User: The target is amicyanin: MRLISRRTMLAILAGMSFAPAVAARADTQLHVIEIDKMKFGAAPAEIHVGDTIVWKNIDLVKHTATARDGSFDIDLPRKSQDSMIVKTPGTVEVYCRYHPGMIMTLVVTA

The starting antibody Fv is: VH: QVQLVQSGAEVKKPGASVKVSCKASGYTFTSHKINWVRQAPGQGLEWMGEINPNKGFTYYDEKFQGRVTMTRDTSISTAYMELSRLRSDDTAVYYCARTGPPGTPDLAYWGQGTTVTVSS VL: DIQMTQSPSFLSASVGDRVTITCRASQSIDDYLAWYQQKPEKAPKRLIYKASNLASGVPSRFSGSGSGTEFTLTISSLQPEDFATYYCQQVYPPPYTFGQGTKLEIK

Predicted starting complex, target first:
């Protein structure tokens, strides 16, 4: 997992004419969302395009993290985890296909 | 364009097994789930189960649990459905179908169907 | 499991008629409902997804409505090529069950 909050490395701008024009990579962040007791854990406060979300199922039953808009559908067997890279800005409702009343909202900014 | 091409018709005796293939093209095979749906002669559609080709995870309708196995080979973009201990009432057309976008389980694209006849 | 009940099971209508087919779920499925058309000897074709969204390439005379437990498929002006059997499917929790079908014949 990358611990960078942006994909672009910041160009070195030390006020000197010799600094190379390097394409700055944004640091990307890793967010862990646990699933326990038939609930999604709290939504991360700030999620940006390019960040990684790790869905960690600590329940004894299988779940999914499924976007209502169809942008992702992550299968999560019992006591397992999986990750995804966030690709689209906006607000997305996430639910479990096996337990459709189990929902949360993610807010993603560019 | 998305295409699902299924294997040819099968005639089986009771007690045998059948394995139907579904070759996908026109999209990234691991990006969408494959469902299997059957239809007995003169009857409606019956959902059998699904496979997520990414990691091979499956979910089966309880009535087929223990007799159905859904698999895939990602190197040739092909899904498989195997039904064991066949009975005469397993005579049907078997369809594979691909979901729409990943979080929408409705069935956007269908194979042509595979007729399986189970008779003595 | 969620049971889906379609009505009517059989429908006879004339070209140009407005046709309505109803689907009832045994419990709420929000808007997770799809409609399919199947002609004899052919695979089903998706018409509507998420209760009201018209699938690509489907004529605008088809429309879907409803949420919760009651859903309708409407054909605003029936055409000769609309002879088919129509199925609803709930796609809320698996197993993703189908209605028993509505066979539409033209008088």
């Amino acid at each position: 997992m990358r611990l960078i909050s942006r994909r672009t490395m910041l160009a070195i701008l030390a006020g000197m004419s010799f600094a190379p024009a390097v394409a700055a990579r944004a640091d990307t962040q890793l967010h862990v969302i646990e699933i326990d007791k038939m609930k999604f854990g709290a939504a991360p406060a700030e999620i940006h395009v390019g960040d990684t979300i790790v869905w960690k199922n600590i329940d004894l039953v299988k779940h999914t993290a499924t976007a209502r808009d169809g942008s992702f559908d992550i299968d999560l067997p019992r006591k397992s985890q999986d990750s995804m890279i966030v690709k689209t800005p906006g607000t997305v409702e996430v639910y479990c296909r096996y337990h459709p009343g189990m929902i949360m909202t993610l807010v993603v900014t560019a | 364009q998305v295409q699902l091409v299924q294997s040819g018709a099968e005639v089986k005796k009771p007690g045998a097994s059948v394995k139907v293939s579904c070759k996908a093209s026109g999209y990234t095979f691991t990006s969408h789930k494959i469902n299997w749906v059957r239809q007995a002669p003169g009857q409606g559609l019956e959902w059998m189960g699904e496979i997520n080709p990414n990691k091979g995870f499956t979910y089966y309708d309880e009535k087929f649990q223990g007799r159905v196995t859904m698999t895939r080979d990602t190197s040739i973009s092909t899904a498989y459905m195997e039904l064991s201990r066949l009975r005469s009432d397993d005579t049907a057309v078997y369809y594979c179908a691909r979901t729409g976008p990943p979080g929408t389980p409705d069935l956007a694209y269908w194979g042509q169907g595979t007729t399986v006849t189970v008779s003595s | 499991d969620i049971q889906m009940t379609q009505s009517p099971s059989f429908l006879s209508a004339s070209v140009g008629d407005r046709v309505t087919i109803t689907c009832r779920a045994s419990q709420s499925i929000d808007d997770y409902l799809a409609w399919y058309q199947q002609k004899p000897e052919k695979a089903p074709k998706r018409l509507i997804y998420k209760a009201s969204n018209l699938a690509s390439g489907v004529p605008s005379r088809f429309s879907g409505s409803g949420s919760g437990t009651e859903f309708t498929l409407t054909i605003s002006s029936l055409q000769p090529e609309d002879f088919a059997t129509y199925y609803c499917q709930q796609v809320y929790p698996p197993p993703y069950t189908f209605g028993q079908g509505t066979k539409l014949e033209i008088k």

Reply: Every structure and binding outcome here is computed, not measured.

User: Numbering each chain sequentially, with H: for heavy, L: for light and target residues unprefixed, would you expect phenylalanine in place of H:Pro101 to help engagement?

Reply: Yes, it is predicted to help. Both residues rest against Gly70 from CDR-H3, and the larger ring may cover that exposed backbone better, although H:Pro102 loses contact with Phe72. This candidate becomes the parent sequence, the basis for comparison.

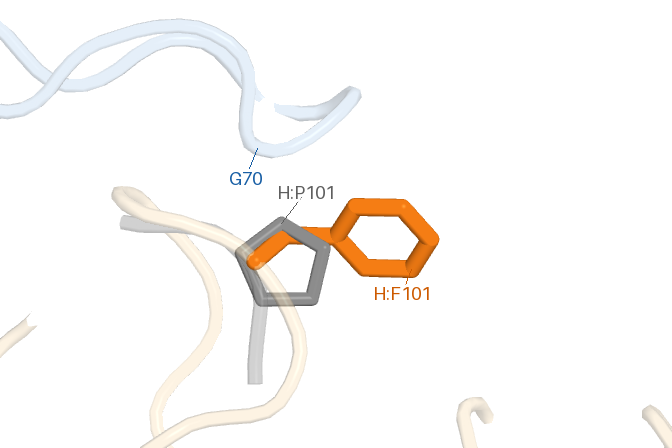
Phenylalanine (orange) in place of H:Pro101 (gray), beside target Gly70 (blue). The close-ups each come from a single predicted structure, whose polar contacts are dashed; the description keeps to bonds found in a majority of the models.

User: Should histidine in place of H:Phe57 be considered a gain-of-binding variant?

Reply: No, predicted binding is about the same. Histidine keeps this CDR-H2 position's packing against Asp75 and Pro77, suggesting another flat ring can serve. The parent sequence stays.

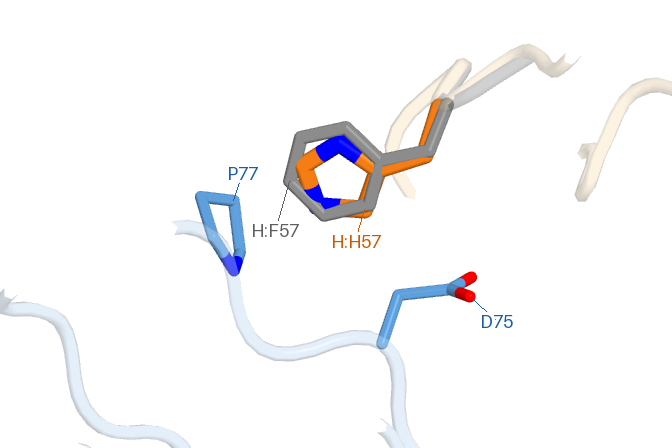
Histidine in place of H:Phe57, with Asp75 and Pro77.

User: Judge tyrosine in place of H:Lys33: does binding drop?

Reply: Yes, predicted binding drops sharply. This CDR-H1 lysine forms a salt bridge with Asp73 on a target strand. Neutral tyrosine cannot, which may explain why no reliable pose emerges.

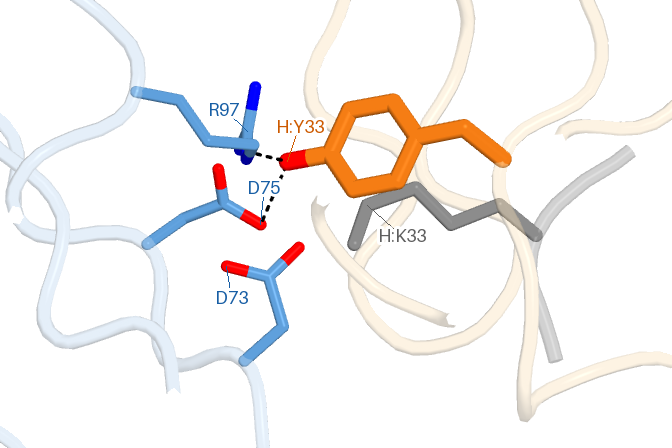
Tyrosine in place of H:Lys33, with Asp73, Asp75 and Arg97.

User: Would leucine in place of H:Phe57, with glutamine in place of L:Asp31, help?

Reply: No, the pair is expected to hinder engagement. Leucine keeps the Pro77 contact but misses Asp75. Glutamine, like the aspartate, only grazes Arg68, while L:Tyr32 stops packing against that arginine. Either replacement could be responsible.

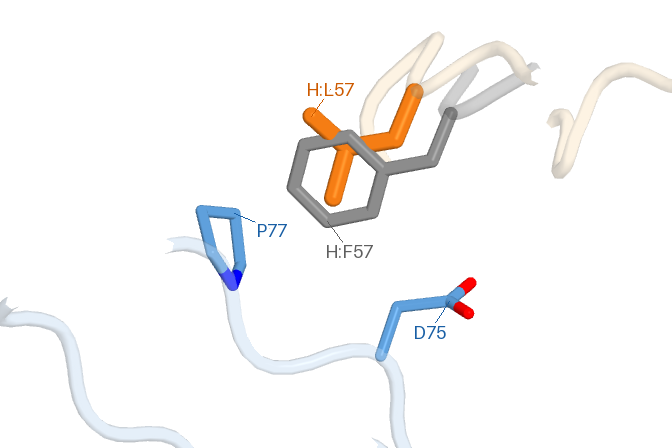
Leucine in place of H:Phe57, with Asp75 and Pro77.

User: Is histidine in place of H:Lys33, with asparagine in place of H:Gly103, a gain?

Reply: No, it is a large predicted loss, without a dependable pose. Mostly uncharged histidine is a poor partner for Asp73, and asparagine may disturb the CDR-H3 backbone where glycine hydrogen-bonds to the Gly70 backbone.

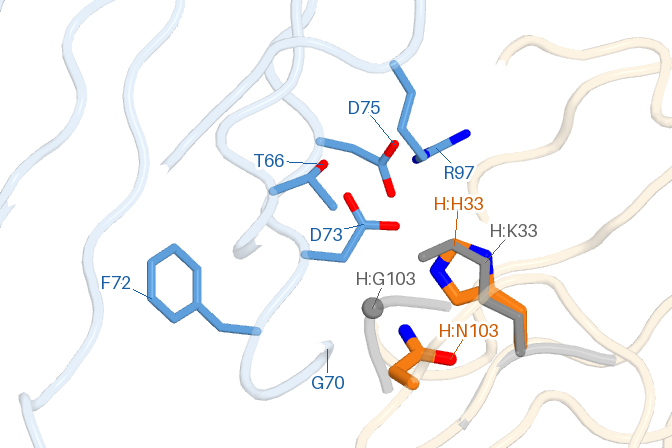
Histidine in place of H:Lys33 and asparagine in place of H:Gly103, overlaid on the earlier pose near Gly70 and Asp73.

User: Does binding drop with glycine in place of L:Asp30 and phenylalanine in place of L:Tyr32?

Reply: No, it holds roughly steady in the prediction. Arg68 loses its salt bridge to L:Asp30 and hydrogen bonds to L:Tyr32 and L:Lys50, but phenylalanine still lies against Arg68 and Tyr95. Ring packing may matter more than those polar links around CDR-L1. The parent sequence stays.

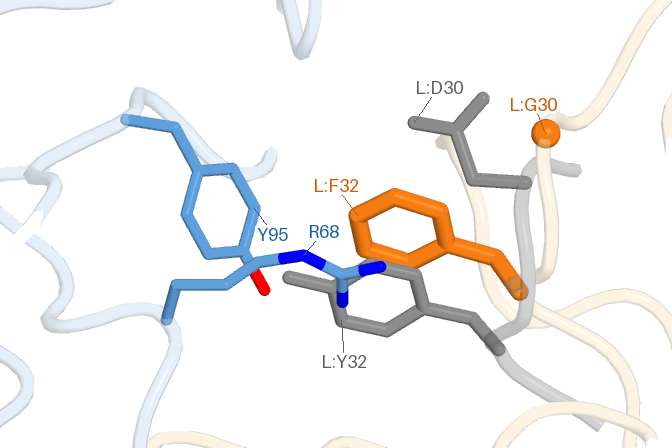
Glycine in place of L:Asp30 and phenylalanine in place of L:Tyr32, with Arg68 and Tyr95.

User: Would you expect valine in place of L:Pro94, with asparagine in place of L:Tyr96, to help?

Reply: Yes, modelled engagement improves. In CDR-L3, valine retains the Tyr98 packing and adds a backbone hydrogen bond with Arg97, plausibly through the amide hydrogen proline lacks. Asparagine preserves tyrosine's hydrogen bond to Arg97. In CDR-H3, H:Pro102 regains Phe72, the H:Gly103 backbone bonds to Tyr95, and H:Pro105 meets Arg97. Neither replacement can be credited alone, and both enter the parent sequence.

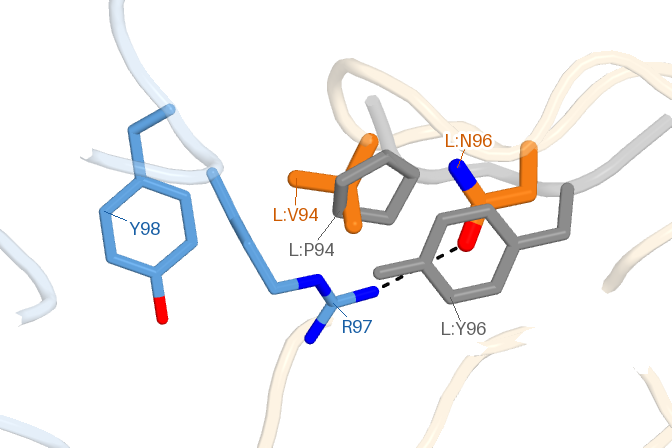
Valine in place of L:Pro94 and asparagine in place of L:Tyr96, with Arg97 and Tyr98.

User: Does glutamate in place of H:Lys33 gain binding?

Reply: No, it loses heavily in the prediction, and no trustworthy pose forms. Lysine bridges Asp73 and Asp75, which glutamate would probably repel. Any attraction to nearby Arg97 seems insufficient to compensate.

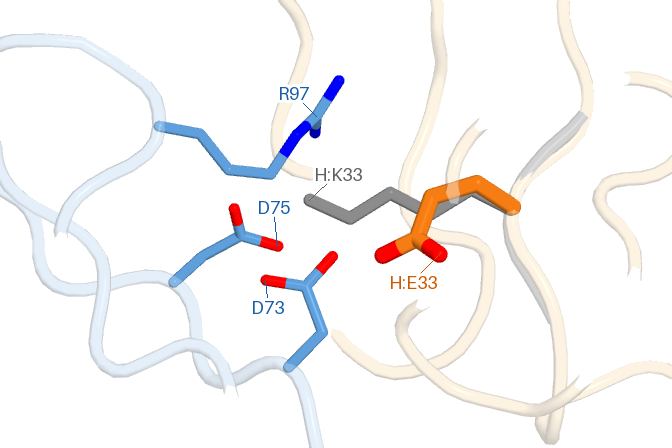
Glutamate in place of H:Lys33, overlaid on the earlier pose near Asp73, Asp75 and Arg97.

User: Judge aspartate in place of H:Lys33, with leucine in place of L:Pro93: does binding drop?

Reply: Yes, predicted binding falls steeply, leaving the pose uncertain. An acid again replaces the partner of Asp73 and Asp75. Removing the proline that touches target Pro100 may also contribute.

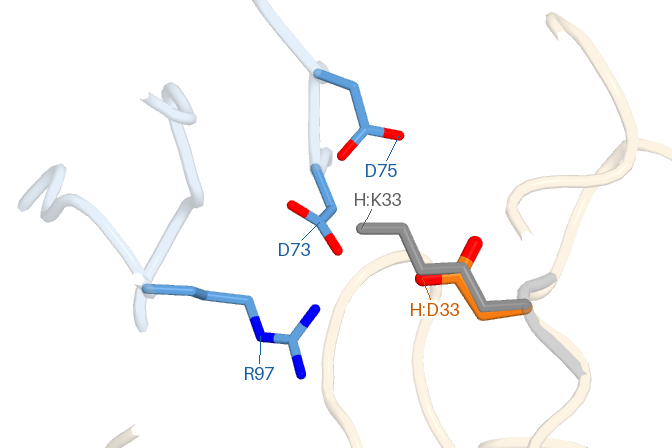
Aspartate in place of H:Lys33, overlaid on the earlier pose near Asp73 and Asp75.

User: Would proline in place of H:Lys33 help?

Reply: No, it is expected to hinder engagement severely, with no reliable docking. Proline may strain the backbone, but the likelier common cause at this position is losing the positive charge facing Asp73 and Asp75.

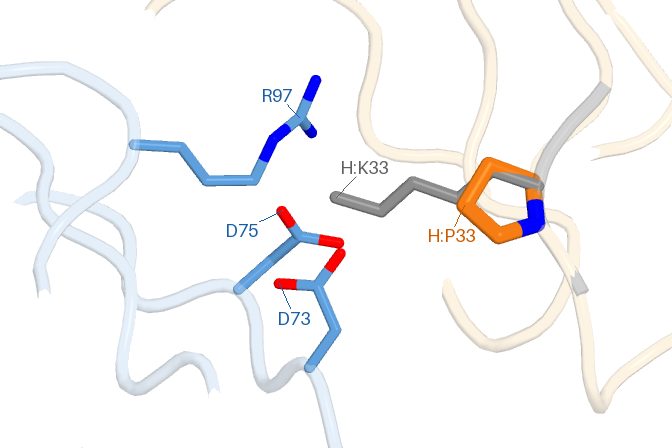
Proline in place of H:Lys33, overlaid on the earlier pose near Asp73 and Asp75.

User: Should arginine in place of H:Pro102 count as a gain?

Reply: No, it loses predicted binding. Arginine trades Phe72 packing for a hydrogen bond to Thr88, while its neighbors lose packing against Gly70 and Arg97 and the bond to Tyr95. Proline's rigidity may hold CDR-H3 in shape.

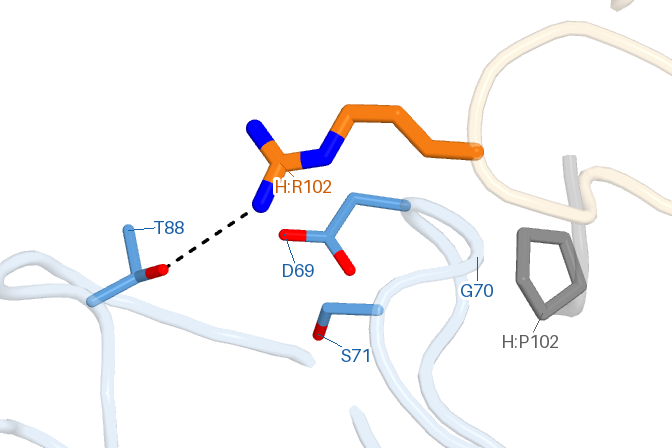
Arginine in place of H:Pro102 near Gly70 and Thr88, with the old binder overlaid on the new pose.

User: Does binding drop with tyrosine in place of H:Pro102 and aspartate in place of L:Asn96?

Reply: Yes, it is predicted to drop. Tyrosine gives up Phe72 and only brushes Arg68, Asp69 and Gly70, while H:Phe101 leaves Gly70. Aspartate turns the Arg97 hydrogen bond into a salt bridge, but the lost packing may outweigh that.

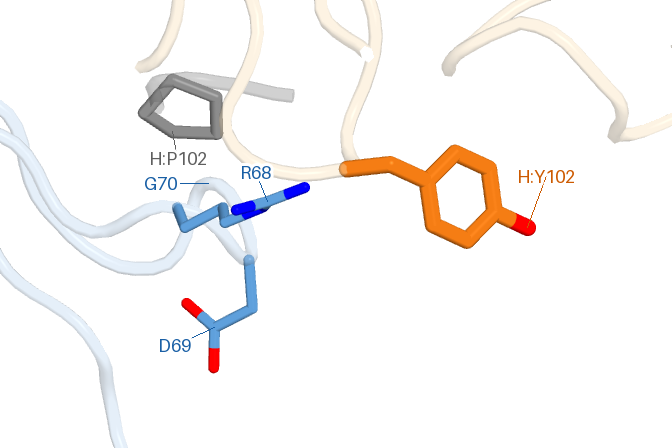
Tyrosine in place of H:Pro102 near Arg68, Asp69 and Gly70, with the old binder overlaid on the new pose.

User: Would tyrosine in place of H:Phe57, with proline in place of L:Val94, help?

Reply: Yes, the pair is predicted to help. Tyrosine keeps an aromatic ring against Asp75 and Pro77. The restored proline still meets Tyr98 but forfeits the Arg97 backbone bond, and L:Tyr32 loses its Arg68 packing. These contacts do not explain the improvement. This candidate becomes the parent sequence.

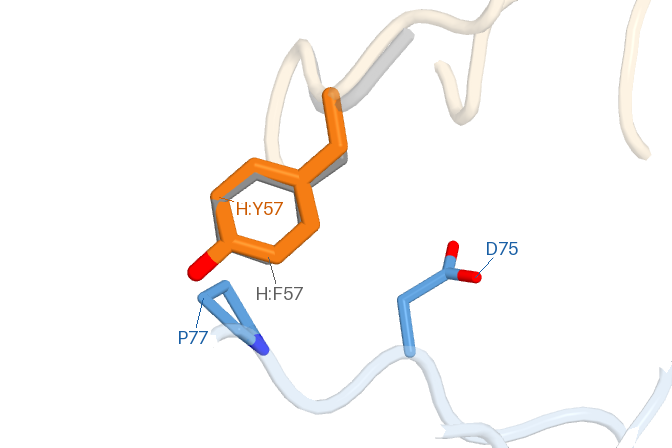
Tyrosine in place of H:Phe57, with Asp75 and Pro77.

User: Is arginine in place of L:Pro94 a gain-of-binding variant?

Reply: No, the computed loss is large, and no convincing pose appears. Compact proline and valine both fit against Tyr98, whereas a long cation may be crowded there or repelled by Arg97.

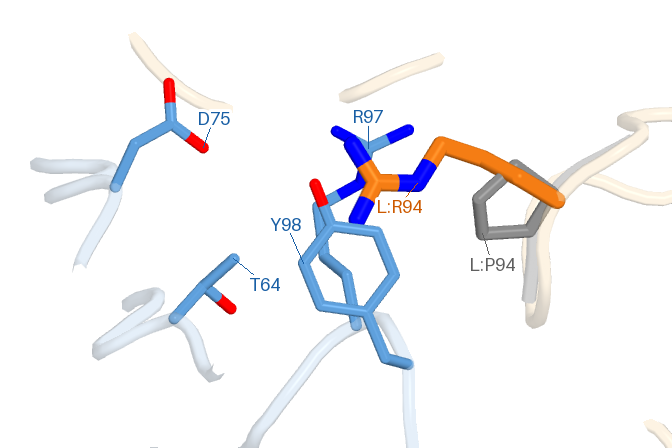
Arginine in place of L:Pro94, overlaid on the earlier pose near Arg97 and Tyr98.

User: Judge valine in place of H:Lys55: does binding drop?

Reply: Yes, modelled binding drops greatly, without a settled pose. Short, nonpolar valine cannot reproduce this CDR-H2 lysine's salt bridge to Asp82, suggesting that the pair is another electrostatic anchor.

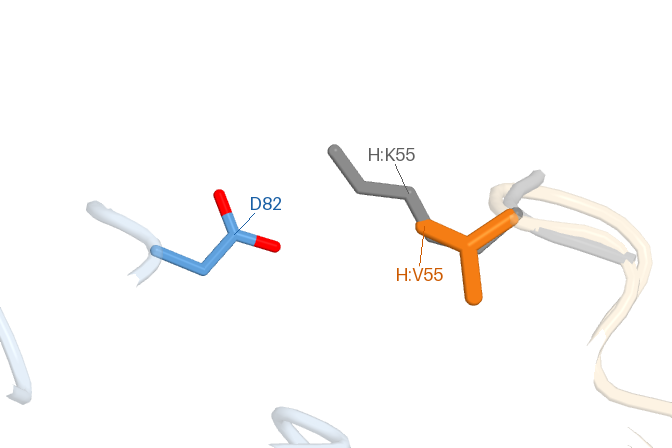
Valine in place of H:Lys55, overlaid on the earlier pose near Asp82.

User: Would tyrosine in place of H:Glu50, with asparagine in place of H:Thr104, help?

Reply: No, predicted engagement is far poorer. The CDR-H2 salt bridge to Arg97 disappears, with tyrosine merely skimming Asp75 and Asp82. Asparagine loses threonine's faint touch on Arg68 and Gly70. The pose shifts, bringing H:Tyr59 onto Pro77 but separating H:Lys33 from Asp73 and H:Lys55 from Asp82, so the charge pairs may depend on one another.

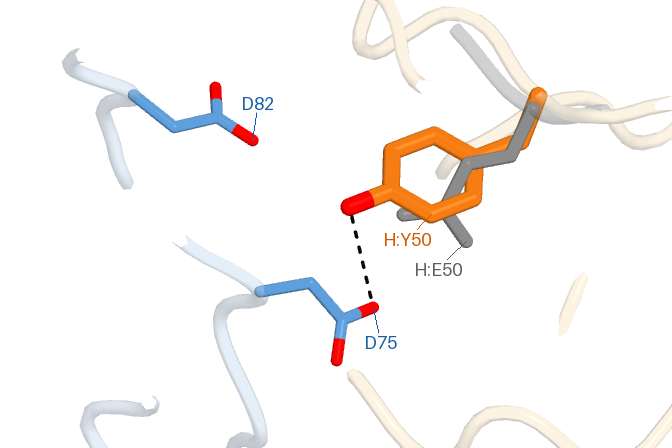
Tyrosine in place of H:Glu50 near Asp75 and Asp82, with the old binder overlaid on the new pose.

User: Does threonine in place of H:Asn52, with glutamate in place of H:Pro105, gain binding?

Reply: No, it suffers a major predicted loss and cannot be placed reliably. In the parent sequence, asparagine hydrogen-bonds to Asp75 and proline lies against Arg97. Threonine may not reach as far, and glutamate may loosen CDR-H3, but their effects cannot be separated.

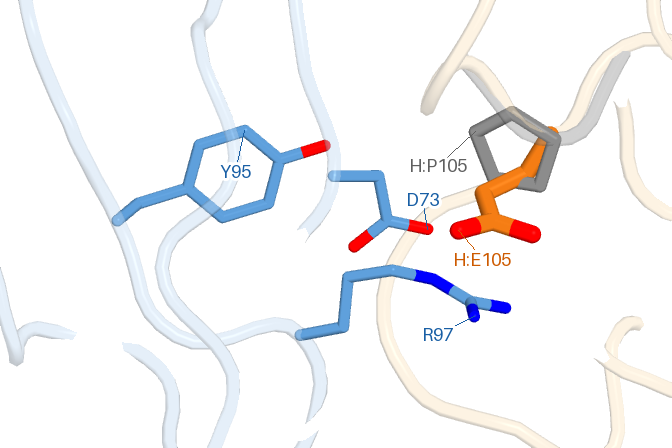
Glutamate in place of H:Pro105, overlaid on the earlier pose near Asp73, Tyr95 and Arg97.

User: Does binding drop with phenylalanine in place of H:Tyr57 and glutamate in place of H:Tyr59?

Reply: Yes, it drops in the prediction. Phenylalanine retains Asp75 and Pro77, while glutamate keeps Tyr98 and exchanges Lys62 packing for a salt bridge. L:Tyr32 gains packing against Arg68, as does L:Pro94 against Arg97, so the contacts leave the decline unexplained.

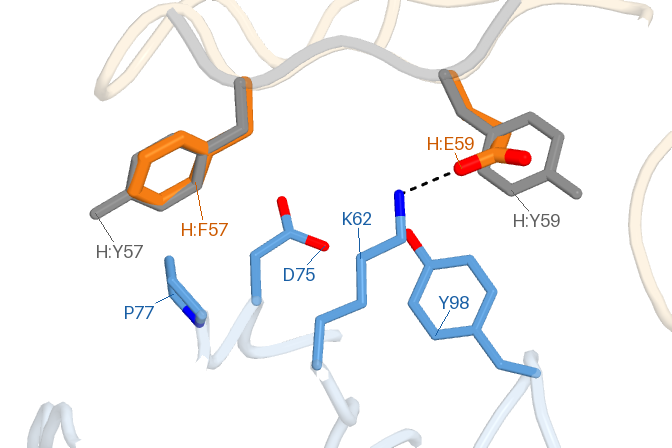
Phenylalanine in place of H:Tyr57 and glutamate in place of H:Tyr59, with Lys62, Asp75, Pro77 and Tyr98.

User: Which candidate ranks highest overall?

Reply: The one with tyrosine in place of H:Phe57, phenylalanine in place of H:Pro101 and asparagine in place of L:Tyr96. Its predicted binding is far better than the starting antibody's, with moderate confidence in the modelled interface.

Its sequence is: VH: QVQLVQSGAEVKKPGASVKVSCKASGYTFTSHKINWVRQAPGQGLEWMGEINPNKGYTYYDEKFQGRVTMTRDTSISTAYMELSRLRSDDTAVYYCARTGFPGTPDLAYWGQGTTVTVSS VL: DIQMTQSPSFLSASVGDRVTITCRASQSIDDYLAWYQQKPEKAPKRLIYKASNLASGVPSRFSGSGSGTEFTLTISSLQPEDFATYYCQQVYPPPNTFGQGTKLEIK

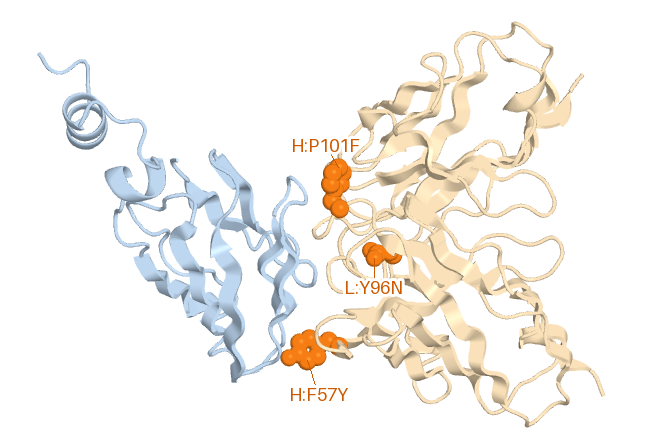
The whole complex, with amicyanin pale blue, the antibody pale orange and side chains differing from the start as orange spheres.

User: What does this target want from a binder?

Reply: The predictions favor matched charges: H:Lys33 against Asp73 and Asp75, H:Lys55 against Asp82 and, on evidence from paired replacements, H:Glu50 against Arg97. H:Asn52 and L:Asn96 supply hydrogen bonds to Asp75 and Arg97 respectively, while L:Asp31 pairs with Arg68.

Around these, they favor rings at H:57 against Asp75 and Pro77, H:59 against Lys62 and Tyr98, H:101 over Gly70 and L:32 against Tyr95. They also prefer a compact residue at L:94 and proline at H:102, with weaker evidence for keeping H:Gly103 and H:Pro105.

They disfavor removing either anchoring lysine, placing arginine at L:94 or disturbing CDR-H3 packing. An added salt bridge or hydrogen bond does not by itself assure better predicted binding.